# Designing a minibinder for a bacterial stress protein

The target is a bacterial stress protein from Eubacteriales. Its binding site combines a nonpolar patch with acidic and polar residues, many of them in loops.

Target sequence: MESEAINMAISLTKGQKINLSKADGSQLTNILIGLGWKEVQASGGLFGMFKQKVDVDIDASVLMLDAGGKIPSPEEVIFFNHKDHATGCIHHCGDNLVGGKMGGMDDSEQIQVDLTKVPQGIERIVFVVNIYDCVKRKQHFGMVENAYIRIVDQGSQETIASYNLTEDYSGKTSMIVGEIYHKDGAWKFNAVGQPGYDPGLSEIVAKYR

Starting binder, 72 residues: DEELERDLDYVYGRFLESLRVYRAFAASEKRKGTREAYRRFLRFADIIFRSYGRKAAEVLRKEMEKAIREAQ

The two are predicted to dock like this:
Amino acid sequence: MESEAINMAISLTKGQKINLSKADGSQLTNILIGLGWKEVQASGGLFGMFKQKVDVDIDASVLMLDAGGKIPSPEEVIFFNHKDHATGCIHHCGDNLVGGKMGGMDDSEQIQVDLTKVPQGIERIVFVVNIYDCVKRKQHFGMVENAYIRIVDQGSQETIASYNLTEDYSGKTSMIVGEIYHKDGAWKFNAVGQPGYDPGLSEIVAKYR
Amino acid sequence: DEELERDLDYVYGRFLESLRVYRAFAASEKRKGTREAYRRFLRFADIIFRSYGRKAAEVLRKEMEKAIREAQ
Repeated sequence: MESEAINMAISLTKGQKINLSKADGSQLTNILIGLGWKEVQASGGLFGMFKQKVDVDIDASVLMLDAGGKIPSPEEVIFFNHKDHATGCIHHCGDNLVGGKMGGMDDSEQIQVDLTKVPQGIERIVFVVNIYDCVKRKQHFGMVENAYIRIVDQGSQETIASYNLTEDYSGKTSMIVGEIYHKDGAWKFNAVGQPGYDPGLSEIVAKYR
Repeated sequence: DEELERDLDYVYGRFLESLRVYRAFAASEKRKGTREAYRRFLRFADIIFRSYGRKAAEVLRKEMEKAIREAQ
């Protein structure tokens, strides 16, 4: 009885939009974006004797966009080699997960967002993934399963919503997973789930310049 | 030795990818982003130093500096 009331998280479908609100209806300000995936083990030849983890090196990155949908400067690209926006609004934790598992999920990467520090003029915060060196390694998202993005209220440590990426992404090497966007004075989340063929982050970035 | 070479190739490849991200921006912003990427990437040179010693870390730094000059 009591255990049935524990999970309040919204399960998002592709294109679904939600308000980033606390349980009391107020604007959520400090959030954690958890991104998770599981690599499909390559069949290791004869009968799994060579079962080695397939090293699908997925990177999560953040693109901060102005009202025109453009990245204003290199400062607004948050990735493995630029993990902190100068304002402190975004911190990319990488695989160094904050406080272990938050909300019982086994995230692969985490990104902290403080919406109160987002610079005026930034209207969208886009979460993208790509596979490092995918052309040389002949890798794609069809080799990955159980991919998701989840939104966590850092104060309560409760997962507000999650979006499971359940489509067939065979041959795809990049994805716009979701975005936080500003509308009518409030921040909202859109479960985007748009796959692509970008061989690297630079190709994704070029689309927003 | 083979492990070292693999780790150096990986770290260097990641540095090159970082430089490529900044190619989408105007020249002055590209130069600034490139210098900041190098500064941040020195952390990986420290990791290489702790794992494989000073000579390995110096190789990495020299290759990154060369990549910066060629990207100019």

All structures and effects described here come from a structure prediction model rather than experiment, so real binding may differ. Each variant changes the binder and is compared with the parent sequence, the best design up to that point.

## 1. Arg14Leu/Phe41Asn

Would you keep the Arg14Leu/Phe41Asn variant or drop it?

Prediction: Drop it; modelled binding suffers badly. In the binder's first helix, Arg14 forms salt bridges with target Asp57 and Asp59. Leucine still rests against target Phe80 and Tyr132 but has no charge to offer. In the second helix, Asn41 only grazes target Asn81, which Phe41 leaned on, and the binder shifts. Lost charge pairing is a plausible cause, though the changes are not separated.

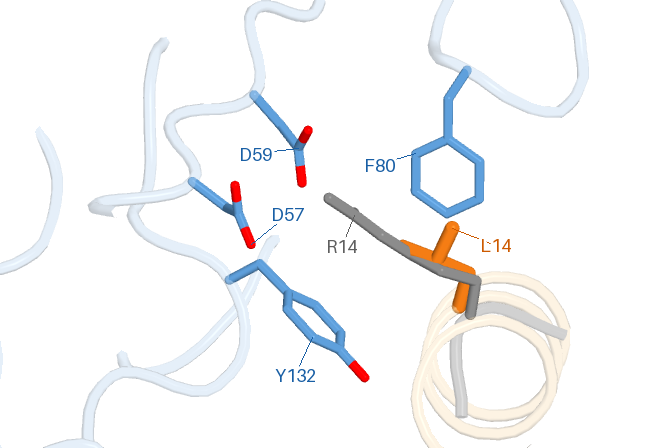
Arg14Leu beside target Asp57, Asp59, Phe80 and Tyr132, with the old side chain gray, the new one orange and target residues blue. Throughout, dashed lines are the polar contacts of just the one model drawn; the text goes by what most predictions agree on, which may be fewer bonds.

## 2. Tyr22Phe

Does Tyr22Phe improve binding to the target?

Prediction: No, expected binding is far worse. Tyr22, in the binder's first helix, lies against target Pro74 and Phe79. Phenylalanine keeps the ring and lacks only the hydroxyl, yet the binder can no longer be placed reliably. The contacts do not explain so large a loss.

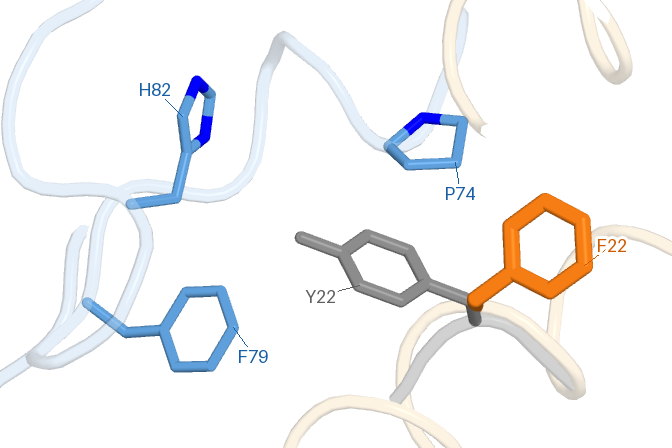
Tyr22Phe with target Pro74, Phe79 and His82.

## 3. Arg14Ala

Is binding to the target lower or higher after Arg14Ala?

Prediction: Much lower, as computed. Alanine is uncharged and very short, so it probably gives up the salt bridges to the target aspartates along with the packing against target Phe80 and Tyr132. No dependable arrangement of the complex emerges.

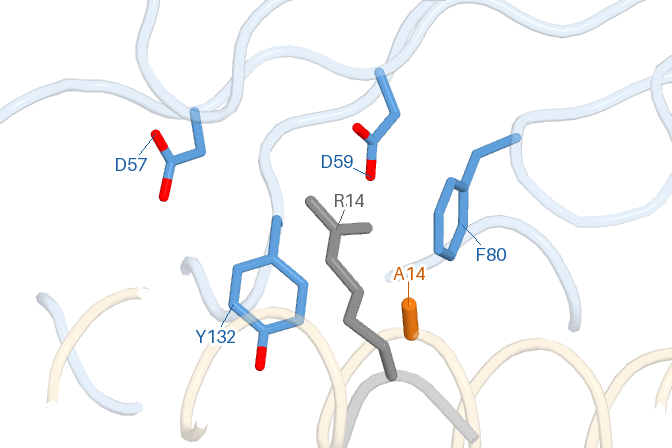
Arg14Ala with target Asp57, Asp59, Phe80 and Tyr132.

## 4. Tyr10Val/Tyr22Leu

Does Tyr10Val/Tyr22Leu cost us anything in binding?

Prediction: Yes, much of the predicted binding is lost. Tyr10, in the binder's first helix, hydrogen-bonds to target Asp57 and touches target Tyr132. With smaller aliphatic side chains here and at position 22, the binder's placement becomes uncertain. Either change could be responsible.

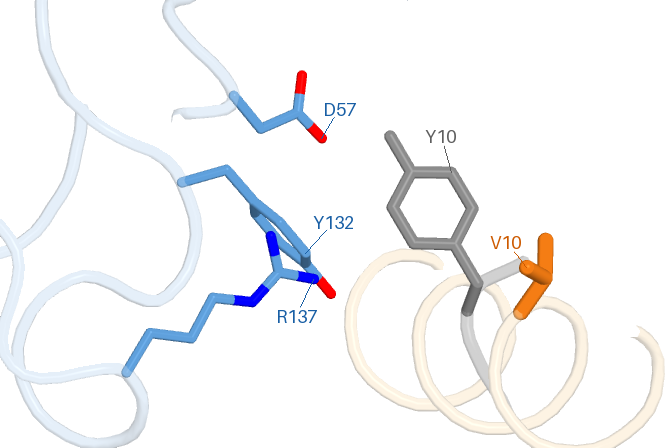
Tyr10Val, overlaid on the parent's pose, with target Asp57, Tyr132 and Arg137.

## 5. Phe25Tyr

Does Phe25Tyr do anything to binding at all?

Prediction: Yes, it greatly weakens modelled binding. Phe25, in a binder loop, nestles among target Ile71, Ser73, Pro74, Val77, Val205 and Arg209. The tyrosine variant finds no convincing fit, perhaps because this largely nonpolar pocket lacks room or a partner for a hydroxyl.

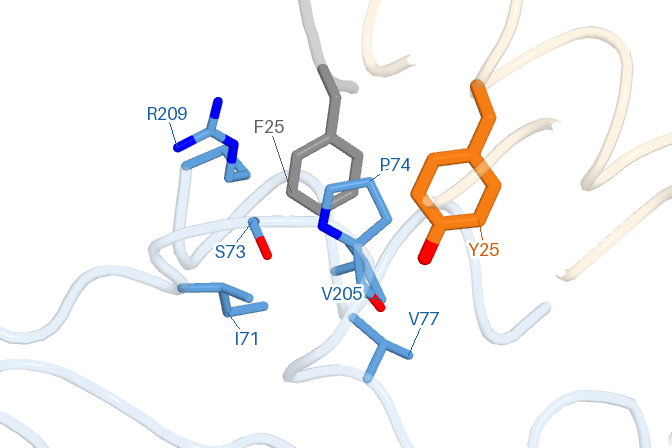
Phe25Tyr, overlaid on the parent's pose, with target Ile71, Pro74, Val77, Val205 and Arg209.

## 6. Arg14Val/Phe25Asn

Would you keep the Arg14Val/Phe25Asn variant or drop it?

Prediction: Drop it; expected binding falls sharply. Valine removes the charge facing the target aspartates, while asparagine offers the nonpolar pocket a small polar amide in place of a ring. Both may contribute, and the model cannot settle where the binder sits.

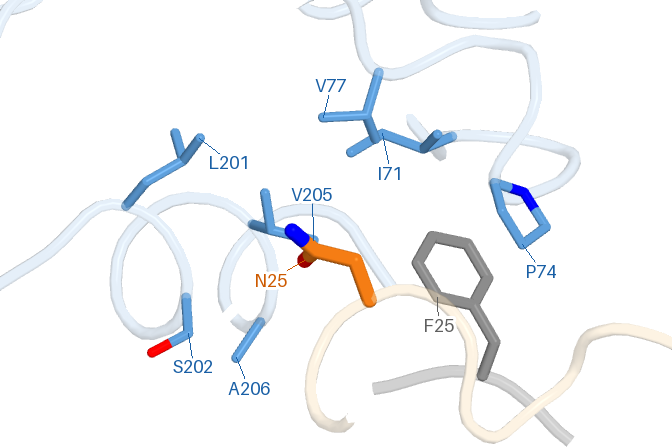
Phe25Asn, overlaid on the parent's pose, with target Ile71, Pro74, Val77 and Val205.

## 7. Arg14Trp

Does Arg14Trp improve binding to the target?

Prediction: No, it makes computed binding far worse. Tryptophan could in principle stack with target Phe80 or Tyr132, but it cannot form arginine's salt bridges, and no trustworthy complex results. Aromatic bulk appears to be no substitute for positive charge.

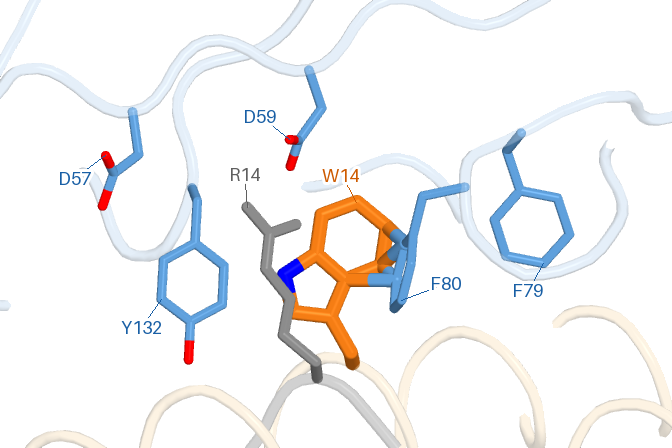
Arg14Trp with target Asp57, Asp59, Phe79, Phe80 and Tyr132.

## 8. Glu17His

Is binding lower or higher after Glu17His?

Prediction: Far lower in the model. Glu17, in the binder's first helix, touches target Tyr132 and sits near the like charge of target Asp59. Histidine might seem to relieve that repulsion, yet it leaves the binder's position unresolved. The contacts give no clear reason.

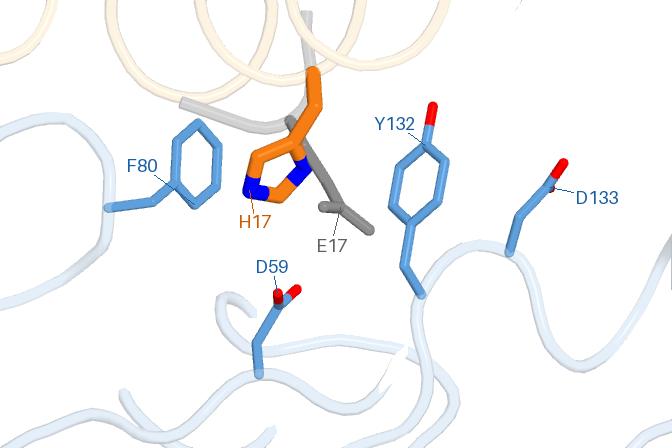
Glu17His, overlaid on the parent's pose, with target Asp59, Phe80, Tyr132 and Asp133.

## 9. Tyr10Phe/Tyr22Glu

Does Tyr10Phe/Tyr22Glu cost us anything in binding?

Prediction: Yes, the expected cost is large. Binder Phe10 still meets target Tyr132 but cannot hydrogen-bond to target Asp57. Binder Glu22 retains target Pro74 but loses target Phe79. The salt bridge from binder Arg14 to target Asp57 also disappears, and new hydrogen bonds to target Asn81 and Arg209 apparently fail to compensate.

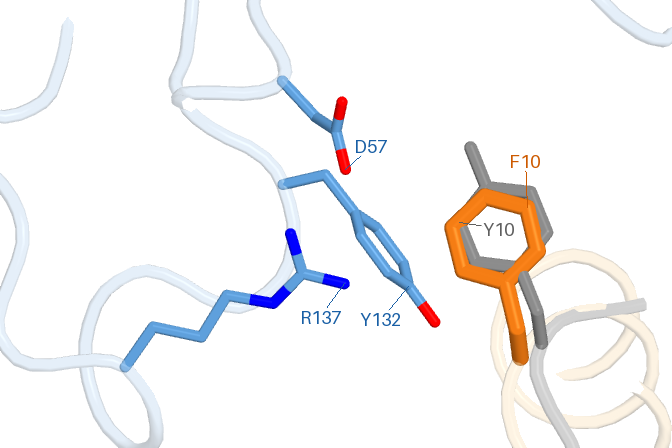
Tyr10Phe with target Asp57, Tyr132 and Arg137.

## 10. Arg14Trp/Phe25Met

Does Arg14Trp/Phe25Met do anything to binding at all?

Prediction: Yes, it severely weakens predicted binding. The charge facing the target aspartates is gone, a flexible chain replaces the pocket-filling ring, and the binder has no reliable placement. Since Arg14Trp is very damaging alone, this says little about methionine.

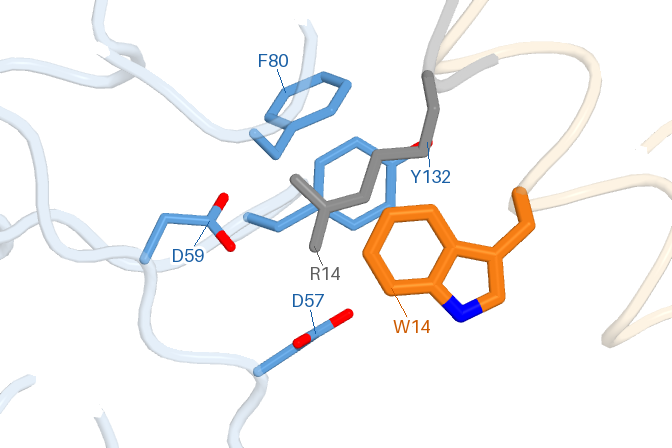
Arg14Trp, overlaid on the parent's pose, with target Asp57, Asp59, Phe80 and Tyr132.

## 11. Ser18Phe

Would you keep the Ser18Phe variant or drop it?

Prediction: Drop it; modelled binding suffers. Ser18, in the binder's first helix, sits against target Phe79 and Asn81. Phenylalanine touches the same residues, but the binder moves. Although some new contacts form, binder Tyr10 loses its hydrogen bond to target Asp57, and binder Tyr22 leaves target Phe79. The ring is probably too bulky here.

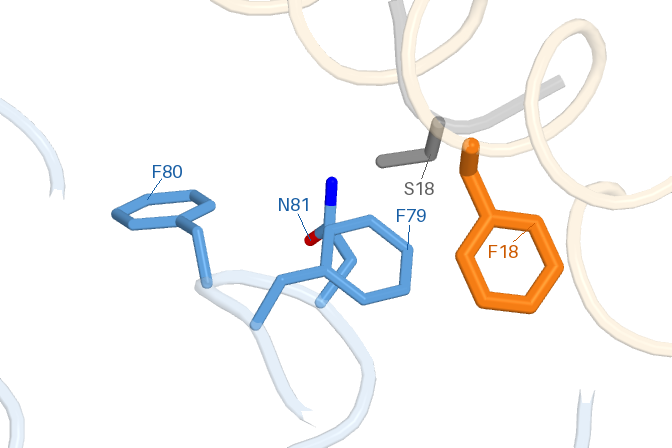
Ser18Phe with target Phe79, Phe80 and Asn81.

## 12. Arg40Gln

Does Arg40Gln improve binding to the target?

Prediction: No, the computed effect is roughly neutral, and the parent sequence stays. Arg40, in the binder's second helix, hydrogen-bonds to the backbone of target Asn81 and lies along that residue and target His82. Glutamine merely brushes target Asn81, while the backbone of binder Ala24 gains a hydrogen bond to target Arg209. Arginine seems dispensable here.

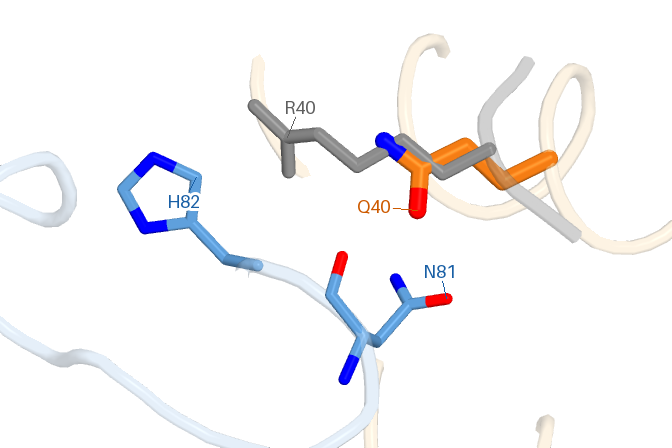
Arg40Gln with target Asn81 and His82.

## 13. Tyr10Arg/Phe25Gln

Is binding lower or higher after Tyr10Arg/Phe25Gln?

Prediction: It is expected to be much lower. Arginine could conceivably replace tyrosine as a partner for target Asp57, but polar glutamine seems a poor match for the pocket that held binder Phe25. The complex is too uncertain to show new contacts, and neither change can be singled out.

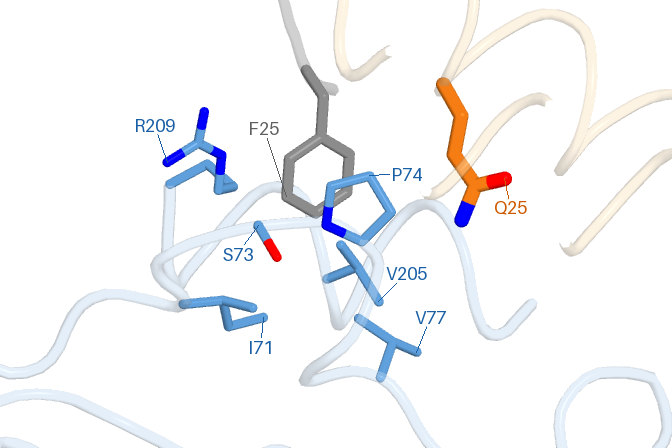
Phe25Gln, overlaid on the parent's pose, with target Ile71, Pro74, Val77, Val205 and Arg209.

## 14. Arg14Lys/Ser18Gly

Does Arg14Lys/Ser18Gly cost us anything in binding?

Prediction: Yes, modelled binding is weaker. Lysine preserves arginine's salt bridges and packing, and a backbone hydrogen bond to target Tyr132 appears. Glycine only skims target Phe79, Phe80 and Asn81. Its missing side chain and tendency to loosen helices may explain the decline, though lysine could also contribute.

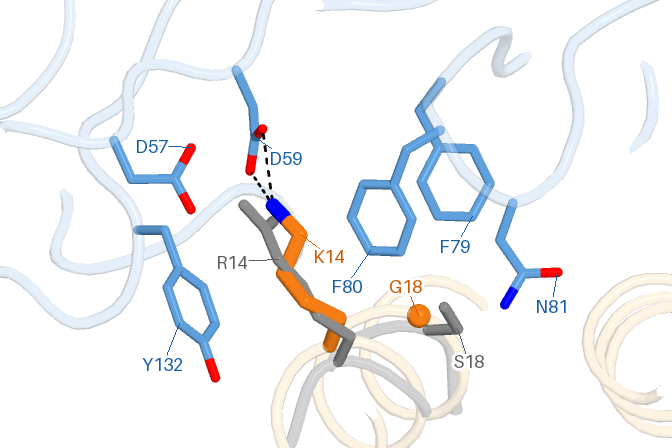
Arg14Lys/Ser18Gly with target Asp57, Asp59, Phe79, Phe80, Asn81 and Tyr132.

## 15. Ser18Ala/Ala24Val

Does Ser18Ala/Ala24Val do anything to binding at all?

Prediction: Yes, it strengthens predicted binding, and both changes enter the parent sequence. Binder Ala18 keeps serine's contacts and adds target Phe80. Further along the first helix, Ala24 touched only target Arg209, whereas valine also reaches target Val205 and Ala206. Binder Tyr22 gains a hydrogen bond to target Asn81 as binder Phe41 loses contact with it. Snugger nonpolar packing is the likely benefit, but neither change can take sole credit.

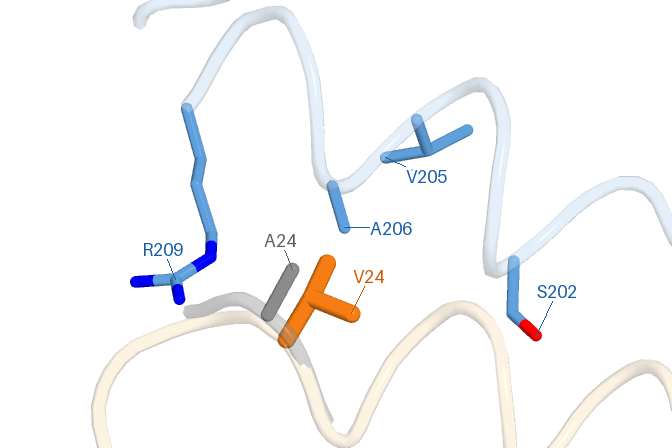
Ala24Val with target Ser202, Val205, Ala206 and Arg209.

## 16. Ser51Arg

Would you keep the Ser51Arg variant or drop it?

Prediction: Either way; expected binding hardly shifts. Position 51, in the binder's second helix, makes no lasting contact with the target as serine or arginine, which probably explains the indifference. The parent sequence retains serine.

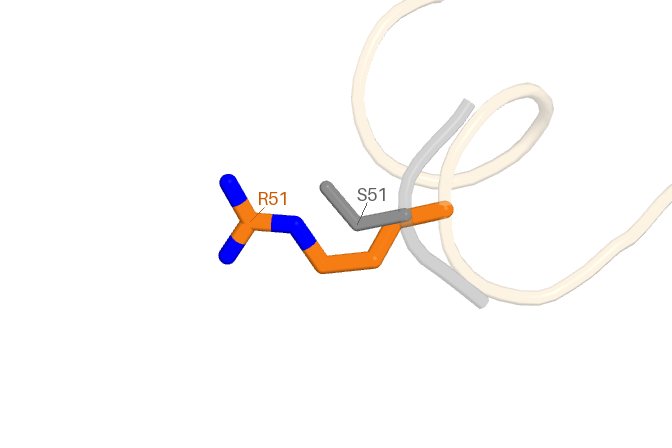
Ser51Arg, with no target residue near enough to draw.

## 17. Arg40Asn

Does Arg40Asn improve binding to the target?

Prediction: Yes, computed binding improves, and the change is carried forward. Asparagine keeps arginine's hydrogen bond to the backbone of target Asn81 and adds another to the same residue, although binder Arg14 loses touch with target Phe80. Since glutamine was neutral in the earlier parent sequence, the shorter amide's geometry may be what matters.

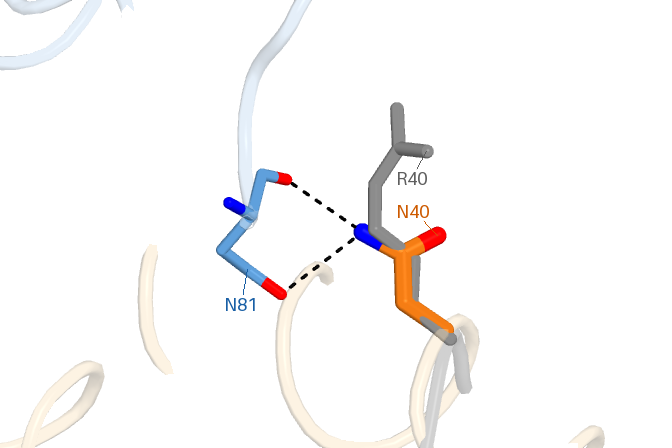
Arg40Asn with target Asn81.

## What this target wants from a binder

The best design overall is Ser18Ala/Ala24Val/Arg40Asn. It is predicted to bind far better than the starting binder, with a confidently modelled interface.

Final sequence: DEELERDLDYVYGRFLEALRVYRVFAASEKRKGTREAYRNFLRFADIIFRSYGRKAAEVLRKEMEKAIREAQ

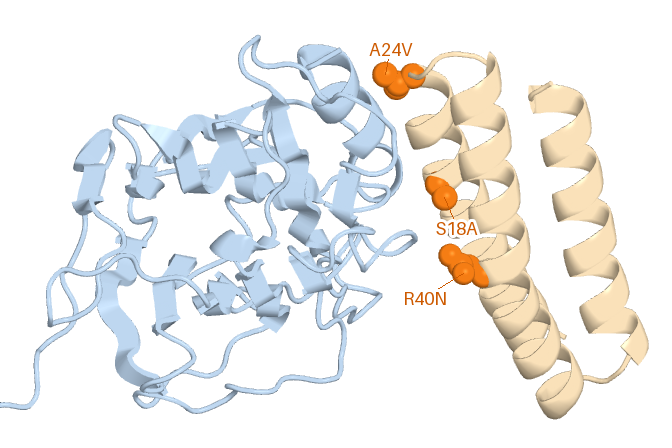
The final complex, with the target pale blue, the binder pale orange and side chains that differ from the start as orange spheres.

The predictions favor an interface carried by binder Arg14, whose charge pairs with target Asp57 and Asp59, by binder Phe25 in the nonpolar pocket, and by binder Tyr22 against target Pro74 and Phe79. They also favor retaining binder Glu17, which finally hydrogen-bonds to the backbone of target Leu201, and binder Tyr10, although it was only changed alongside other residues.

Around this core, they prefer small nonpolar side chains at binder positions 18 and 24, with alanine and valine succeeding as a pair, and a short amide at 40 facing target Asn81. They argue against uncharged residues at 14, a bulky ring at 18 and polar groups at 25. Even exchanging tyrosine and phenylalanine at 22 or 25 carries a large predicted cost.